# Changing a minibinder against a polyketide cyclase, residue by residue

The target is a polyketide cyclase from Parvularculaceae.

Target sequence: METLMTAPDIIHASLTVTRDYDFPPERVFAAWASAQAKRQWFGADSDGFEIEEYKLDFRPGGAERCHGRKPGGGTFTNDGVYHYIIENEKIVFTYYMTIDGAPYSVSMTIIELKPHGTGTRLTLTEDNAFLTGVDENAGRTEGWGWGLGRLDDALKEERLS

Starting binder: NNPNDSLMEEIIKAAVKLLKKSGGGPLMRSFIIYEVYMELRENGYDVTFDEVREKIKEALEEA

In silico complex, binder last:
Amino acid sequence: METLMTAPDIIHASLTVTRDYDFPPERVFAAWASAQAKRQWFGADSDGFEIEEYKLDFRPGGAERCHGRKPGGGTFTNDGVYHYIIENEKIVFTYYMTIDGAPYSVSMTIIELKPHGTGTRLTLTEDNAFLTGVDENAGRTEGWGWGLGRLDDALKEERLS
Amino acid sequence: NNPNDSLMEEIIKAAVKLLKKSGGGPLMRSFIIYEVYMELRENGYDVTFDEVREKIKEALEEA
């Protein structure tokens, strides 16, 4: 008789990150809606990682895919679906990640953009199911903070070009 | 000096170098931290994910 190994516990956690941008809501929204922009700030075009596929179909029911590897062979996948989009205001999507072919996490993310002075206040909230048995929520929170900073860099670079 | 500590330092240093090159978004940072955590565990280190995350964070903040 073969006994299957017990699956790791699923860790549910929630996070919120807020960032103020010195750009109007339509500019910040466009950075999420554009595959070219999102590749840049989401790290898909970064040196050091080999992105095998990136796609973004930014519409309700549309898919987002980022599949790649690091030097030395470790792989990751991210596959998402957009569910609710209010132009310049709200985005809701889910995504599923694997690492080295194994289930890693499932997430539901809400992006809200509101005018804030002459700029935008972005609030990102996300519910995660970590499938590893490890509470990685602090790491995901820090990663989003860093990623939203890269979004700011991308907006600034577009302004200069 | 503990030889196992030297291996941990080399693994973390390599991860930090990669993250500095990539800029590290949520996908890339999470991926690398998890890979380091798993590698350290496989080499017998009794570390938690948060300990690995903090070590990498501190190293990224250093010049």
């Amino acid at each position: 008789m073969e006994t299957l190994m017990t699956a790791p516990d699923i860790i549910h956690a929630s996070l919120t990150v807020t960032r103020d941008y010195d750009f109007p809501p339509e500019r910040v929204f466009a950075a999420w809606a554009s595959a070219q922009a999102k590749r840049q700030w989401f790290g898909a075009d970064s040196d050091g990682f080999e992105i095998e596929e990136y796609k973004l179909d930014f519409r309700p029911g549309g898919a987002e895919r980022c599949h790649g590897r690091k030097p030395g062979g470790g792989t990751f996948t991210n596959d998402g679906v957009y569910h609710y989009i209010i132009e310049n205001e709200k985005i809701v999507f889910t995504y599923y990640m694997t690492i080295d072919g194994a289930p890693y996490s499932v997430s539901m993310t809400i992006i809200e953009l509101k005018p804030h002075g002459t700029g935008t206040r972005l609030t990102l909230t996300e519910d995660n199911a970590f499938l590893t048995g490890v509470d990685e929520n602090a790491g995901r929170t820090e990663g989003w903070g860093w990623g939203l900073g890269r979004l700011d860099d991308a907006l600034k670079e577009e302004r200069l070009s | 000096n503990n030889p196992n500590d030297s291996l941990m330092e080399e693994i973390i240093k390599a991860a930090v170098k990669l993250l500095k090159k990539s800029g590290g978004g949520p996908l890339m940072r999470s991926f690398i931290i998890y890979e380091v955590y798993m590698e350290l565990r496989e080499n017998g280190y009794d570390v938690t994910f948060d300990e690995v995350r903090e070590k990498i964070k501190e190293a990224l903040e250093e010049a």

Every structure and every effect on binding described here is a computer prediction, not a measurement.

## R29Y

R29, on the binder's second helix, rests against the target's G143. With tyrosine in its place, predicted binding is stronger, and this variant replaces the starting design as the reference for comparison.

Y29 keeps the G143 contact, reaches the target's W146 and hydrogen bonds to E142. Tyrosine probably suits this target helix because it offers both a flat ring to lie against it and a hydroxyl for the acidic side chain.

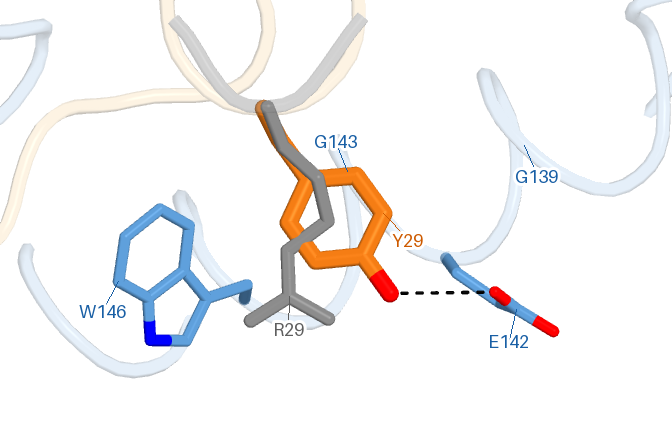
R29Y, with the old side chain in gray, the new one in orange, and target residues G139, E142, G143 and W146 in blue. Here and below, any dashes link polar atoms that lie close in one sampled model; the text goes by what most predictions agree on, which may be fewer bonds.

## L27V

L27, also on helix 2, touches the target's F42, C66, N78 and M97. Shortening it to valine leaves predicted binding about the same, so leucine stays.

V27 keeps M97 and trades the others for the target's Y95 and R140. The new contacts may roughly offset the lost ones.

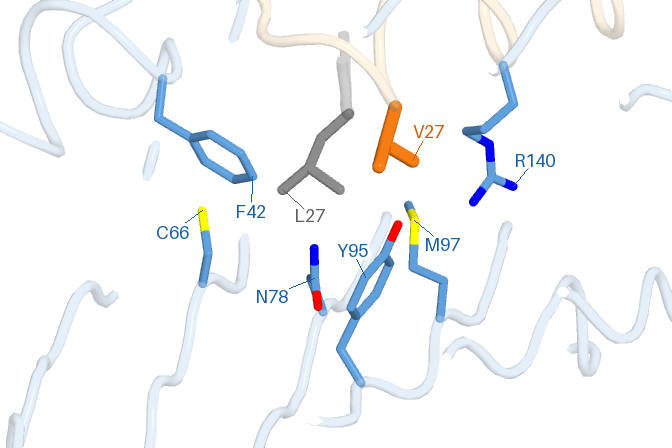
L27V among target residues F42, C66, N78, Y95, M97 and R140.

## S22W

On helix 1, S22 lies against the target's F49. A tryptophan here ranks about level with the reference and is not kept.

W22 meets the target's A44 instead, and the binder's K21 gains a salt bridge to the target's D47. Contacts with target glycines 43, 48 and 74 disappear, which may cancel any benefit.

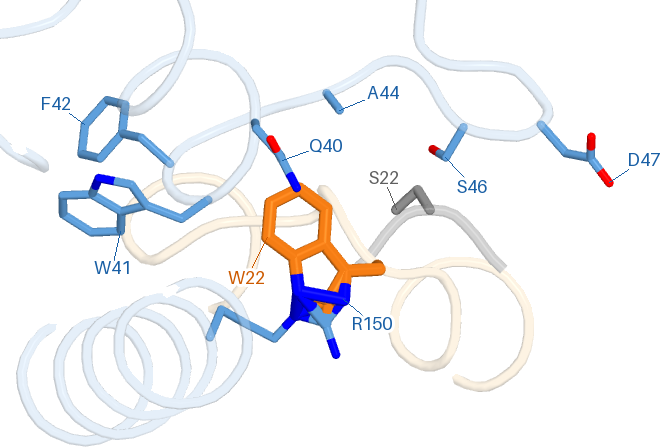
S22W near target residues including W41, F42, A44, S46 and D47.

## R53A

R53, on helix 3, lies along the target's A138 and G139 and forms a salt bridge with E142. Cutting it back to alanine makes no clear difference to predicted affinity, and the reference stands.

A53 only grazes the target, and the binder's K57 also loses its bridge to E142. Meanwhile the binder's backbone at G24 and G25 gains hydrogen bonds to the target's W146 and F42. Either these compensate, or the salt bridges contribute little.

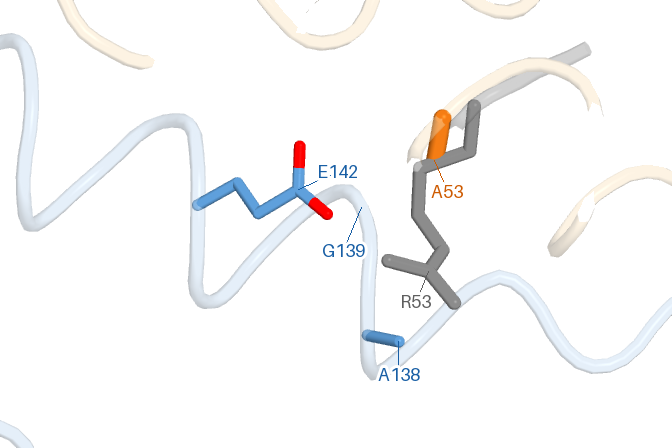
R53A beside target residues A138, G139 and E142.

## S30W

S30, on helix 2, hydrogen bonds to the target's R140. When it becomes tryptophan, predicted affinity rises, and the change joins R29Y in the reference.

W30 contacts the target's Y95, M97, R140, G143 and W144, and hydrogen bonds to the backbone of G139 and R140. The likely explanation is a roomy, largely hydrophobic pocket that serine leaves unfilled and that tryptophan can occupy while still making polar contacts.

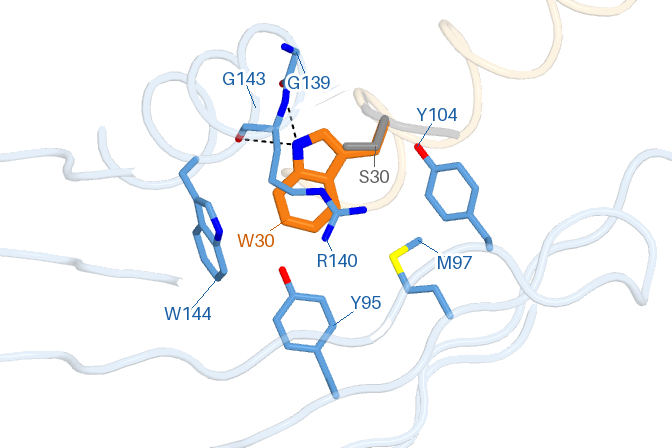
S30W with target residues including Y95, M97, G139, R140 and W144.

## F49I

The binder's own F49, on helix 3, leans on the target's V134 and E136. Predicted binding is essentially unchanged with isoleucine, so phenylalanine remains.

I49 touches the same target residues, suggesting that this loop does not need an aromatic partner.

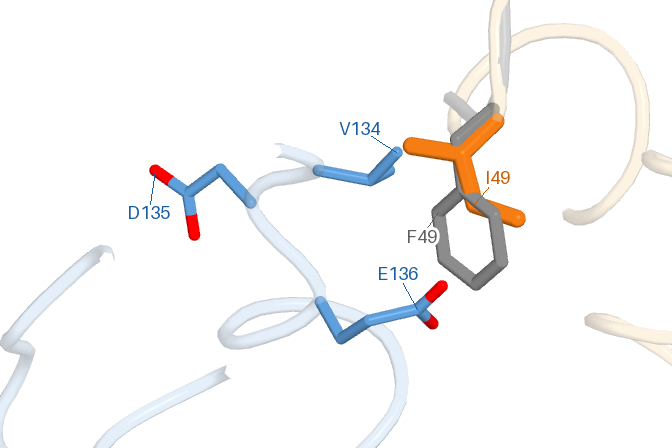
The binder's F49I change next to target residues V134, D135 and E136.

## D50I

D50, on helix 3, only brushes the target's D135. Replacing it with isoleucine is disfavored by the calculation, and the change is dropped.

I50 has no consistent target contact, while the binder's W30 loses the target's Y95 and R53 loses G139. An exposed hydrophobic side chain may be unhelpful here, but the local contacts do not really explain the result.

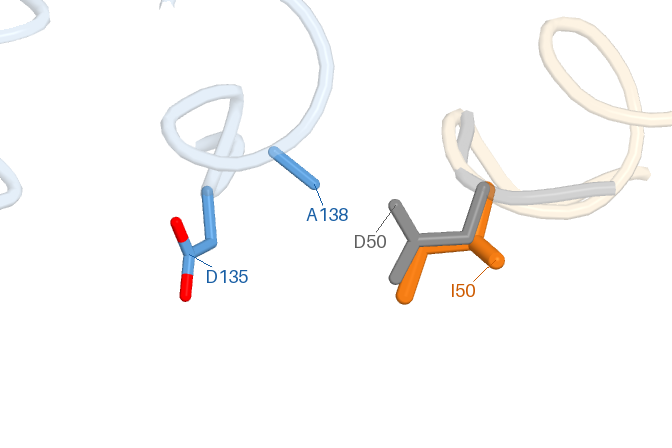
D50I with target residues D135 and A138.

## W30M

The binder's W30 spans the pocket lined by the target's Y95, M97, R140, G143 and W144. With methionine there, predicted binding is weaker, so tryptophan stays.

M30 touches only R140, and the hydrogen bonds to the target backbone are gone. Hydrophobicity alone seems insufficient: methionine has neither the broad ring nor its hydrogen bond donor.

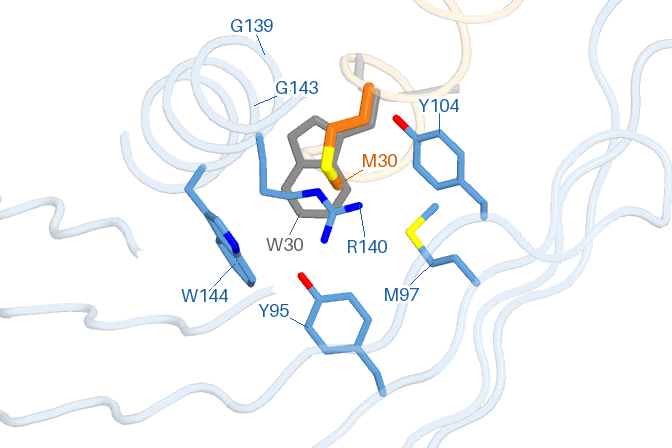
W30M among target residues including Y95, M97, R140, G143 and W144.

## I32F

I32, on helix 2, sits against the target's F49 and K70. The phenylalanine variant ranks worse and is set aside.

F32 keeps both partners, but on the binder's first helix L18 loses the target's F49 and P71, and S22 loses that same phenylalanine. The larger ring may be crowding helix 1 away from the target.

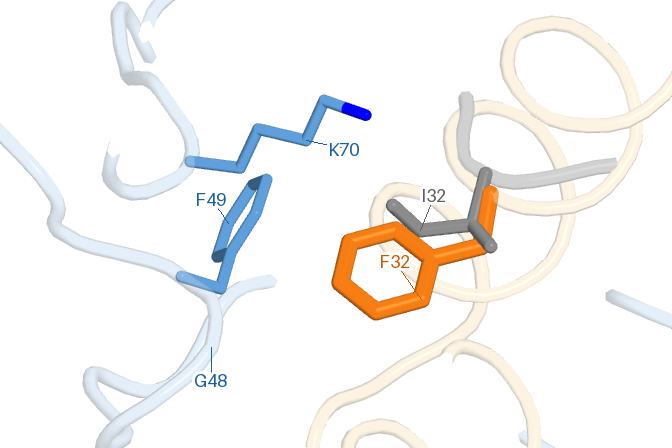
I32F beside target residues G48, F49 and K70.

## Y34V

From helix 2, Y34 reaches the target's I99, Y104, T132 and E136. The calculation barely distinguishes valine from tyrosine here, and the reference keeps Y34.

V34 holds on to I99 and Y104 only. Those hydrophobic contacts may be the useful part of this position.

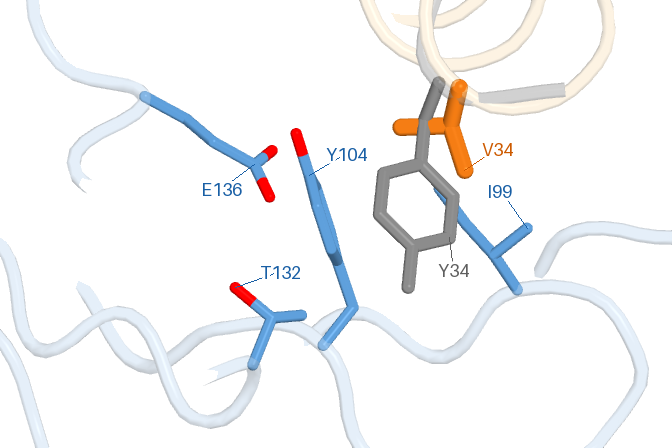
Y34V with target residues I99, Y104, T132 and E136.

## L27I

In the current reference, the binder's L27 nestles among the target's F42, C66, F76, N78 and M97. Swapping it for isoleucine leaves predicted affinity about where it was, and the change is not adopted.

I27 retains all but M97. The pocket appears tolerant of how an aliphatic side chain branches.

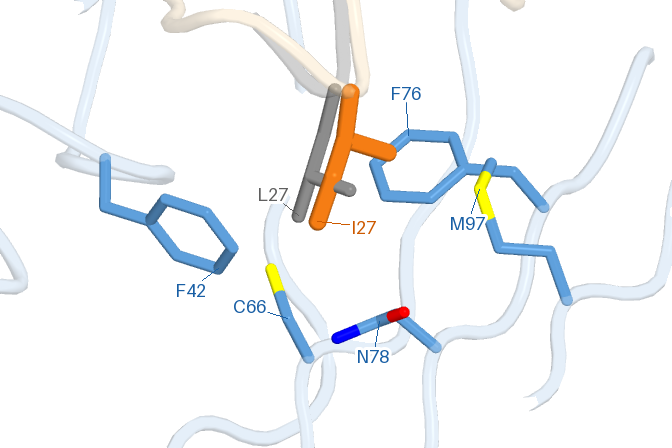
L27I among target residues F42, C66, F76, N78 and M97.

## Y37W

Y37, farther along helix 2, touches the target's V134. Enlarging it to tryptophan gives a similar ranking, so tyrosine is retained.

W37 also touches only V134, and the extra ring area apparently finds nothing more to cover.

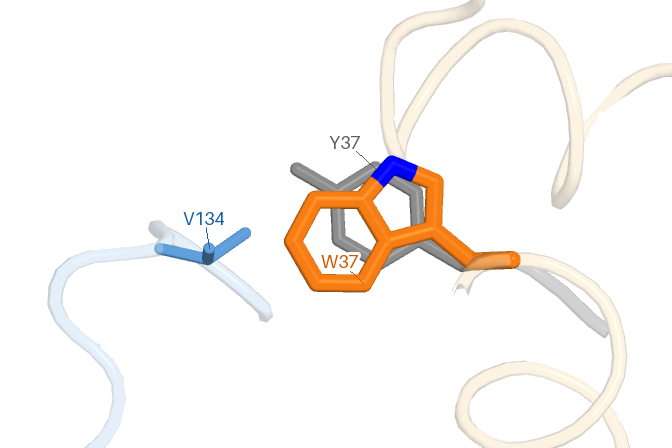
Y37W next to target residue V134.

## F31Y

On helix 2, F31 is surrounded by the target's F49, K70, G74, T75, F76 and I99. Adding a hydroxyl to make tyrosine reduces predicted binding, and F31 stays.

Y31 gains a hydrogen bond to the G74 backbone but loses its packing against G74 and T75, and the binder's I32 slips off K70. The site may be too snug for the hydroxyl, or the bond may not repay the cost of taking that group out of water.

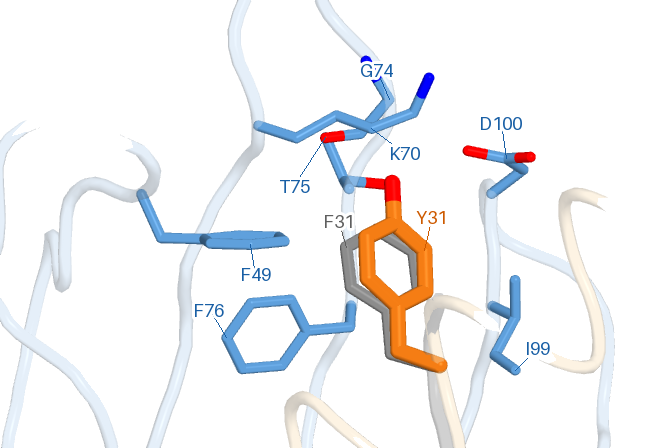
F31Y with target residues including F49, K70, G74, T75, F76 and I99.

## E35L

E35, on helix 2, forms a salt bridge with the target's K70 while sitting near the like-charged D100. Predicted affinity falls when it becomes leucine, so the reference is unchanged.

L35 still touches K70 but cannot pair with its charge. The binder's F31 and I32 both lose K70, and L18 loses the target's P71. A bulky nonpolar group may be a poor neighbor for this charged patch, disturbing the packing around the lysine.

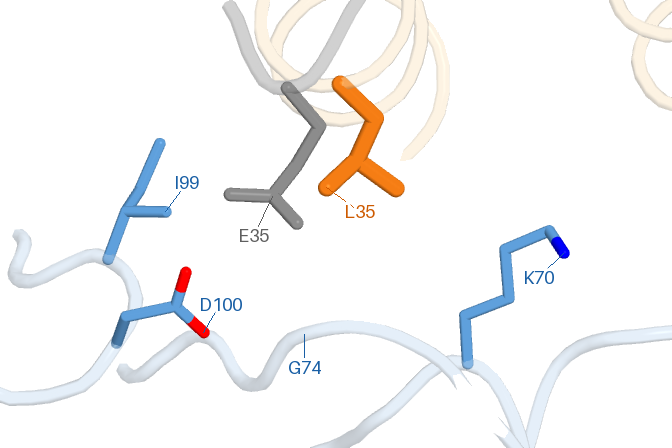
E35L near target residues K70, G74, I99 and D100.

## F31W+I32V+Y34R

These changes all fall on helix 2. F31 fills the site around the target's F76, I32 touches the target's F49 and K70, and Y34 covers I99, Y104, T132 and E136. The combination ranks worse and is discarded.

W31 loses G74, T75 and I99, and V32 makes no lasting target contact. R34 keeps Y104 and forms a salt bridge with E136, but also gives up I99. Lost hydrophobic packing is a plausible cause, though no single change can be blamed.

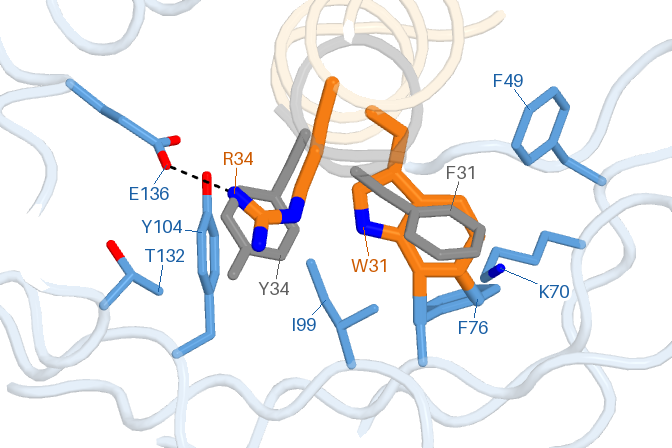
F31W and Y34R with target residues including F49, K70, F76, I99, Y104 and E136.

## L27V with W30 in place

Valine again replaces the binder's L27, which touches the target's F42, C66, F76, N78 and M97, this time in a reference containing W30. Predicted binding holds roughly steady, and leucine is kept.

V27 retains F42, F76 and N78, while the binder's S22 and M28 pick up the target's G48 and I51, respectively. Small adjustments nearby may make up for the shorter side chain.

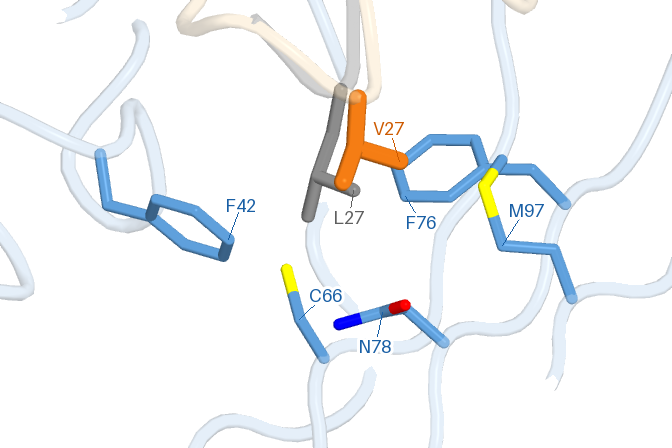
L27V among target residues F42, C66, F76, N78 and M97.

## M28Q+E35S+F49Y

On helix 2, M28 touches the target's G43, S46, F49 and F76, and E35 pairs with K70. On helix 3, the binder's F49 meets the target's V134 and E136. Changed together to glutamine, serine and tyrosine, they improve predicted binding, and the variant becomes the reference.

Q28 hydrogen bonds to the G43 backbone while staying against the target's F49 and F76. S35 makes only glancing contact, giving up the salt bridge but also removing the like-charge pairing with D100. Y49 keeps its predecessor's partners, and the binder's G24 backbone gains a hydrogen bond to the target's R150.

The new hydrogen bonds may help, and a small polar residue at 35 may fit where leucine does not. None of these changes is tested alone, so the credit belongs to the set.

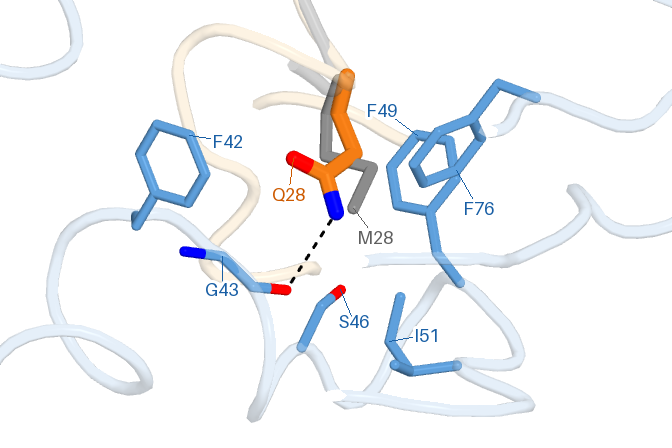
M28Q with target residues F42, G43, S46, F49, I51 and F76.

## The final design: M28Q+R29Y+S30W+E35S+F49Y

This last reference is the best design overall. It ranks far better than the starting binder, and its interface is predicted with confidence.

Final binder: NNPNDSLMEEIIKAAVKLLKKSGGGPLQYWFIIYSVYMELRENGYDVTYDEVREKIKEALEEA

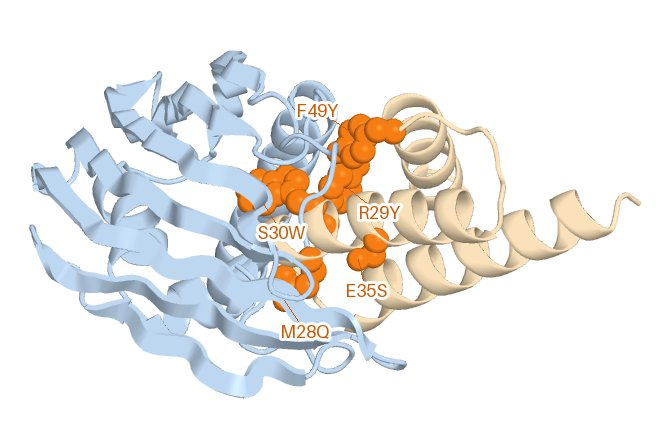
The final complex, with the target in pale blue, the binder in pale orange, and side chains that differ from the start as orange spheres.

## What this target wants from a binder

The predictions favor an interface carried by binder helix 2, with aromatic residues at its center. Tyrosine at 29 lies against the target's G143 and W146 and bonds to E142. Tryptophan at 30 fills the pocket by the target's Y95, M97 and W144, outranking serine and methionine. At 31, phenylalanine is preferred to tyrosine beside the target's F76 and I99.

Around this core, the calculation accepts leucine, isoleucine or valine at binder position 27 and prefers isoleucine to phenylalanine at 32. It favors Q28, S35 and Y49 as a group. Binder positions 22, 34, 37, 49 and 53 each tolerate the single change tried, with no clear predicted gain.

The predictions argue against extra bulk at binder positions 31 and 32, leucine at 35 beside the target's K70 and D100, and isoleucine at the peripheral position 50. A new hydrogen bond or salt bridge is not enough by itself: the favored variants add polar contacts while largely preserving or extending the packing around them.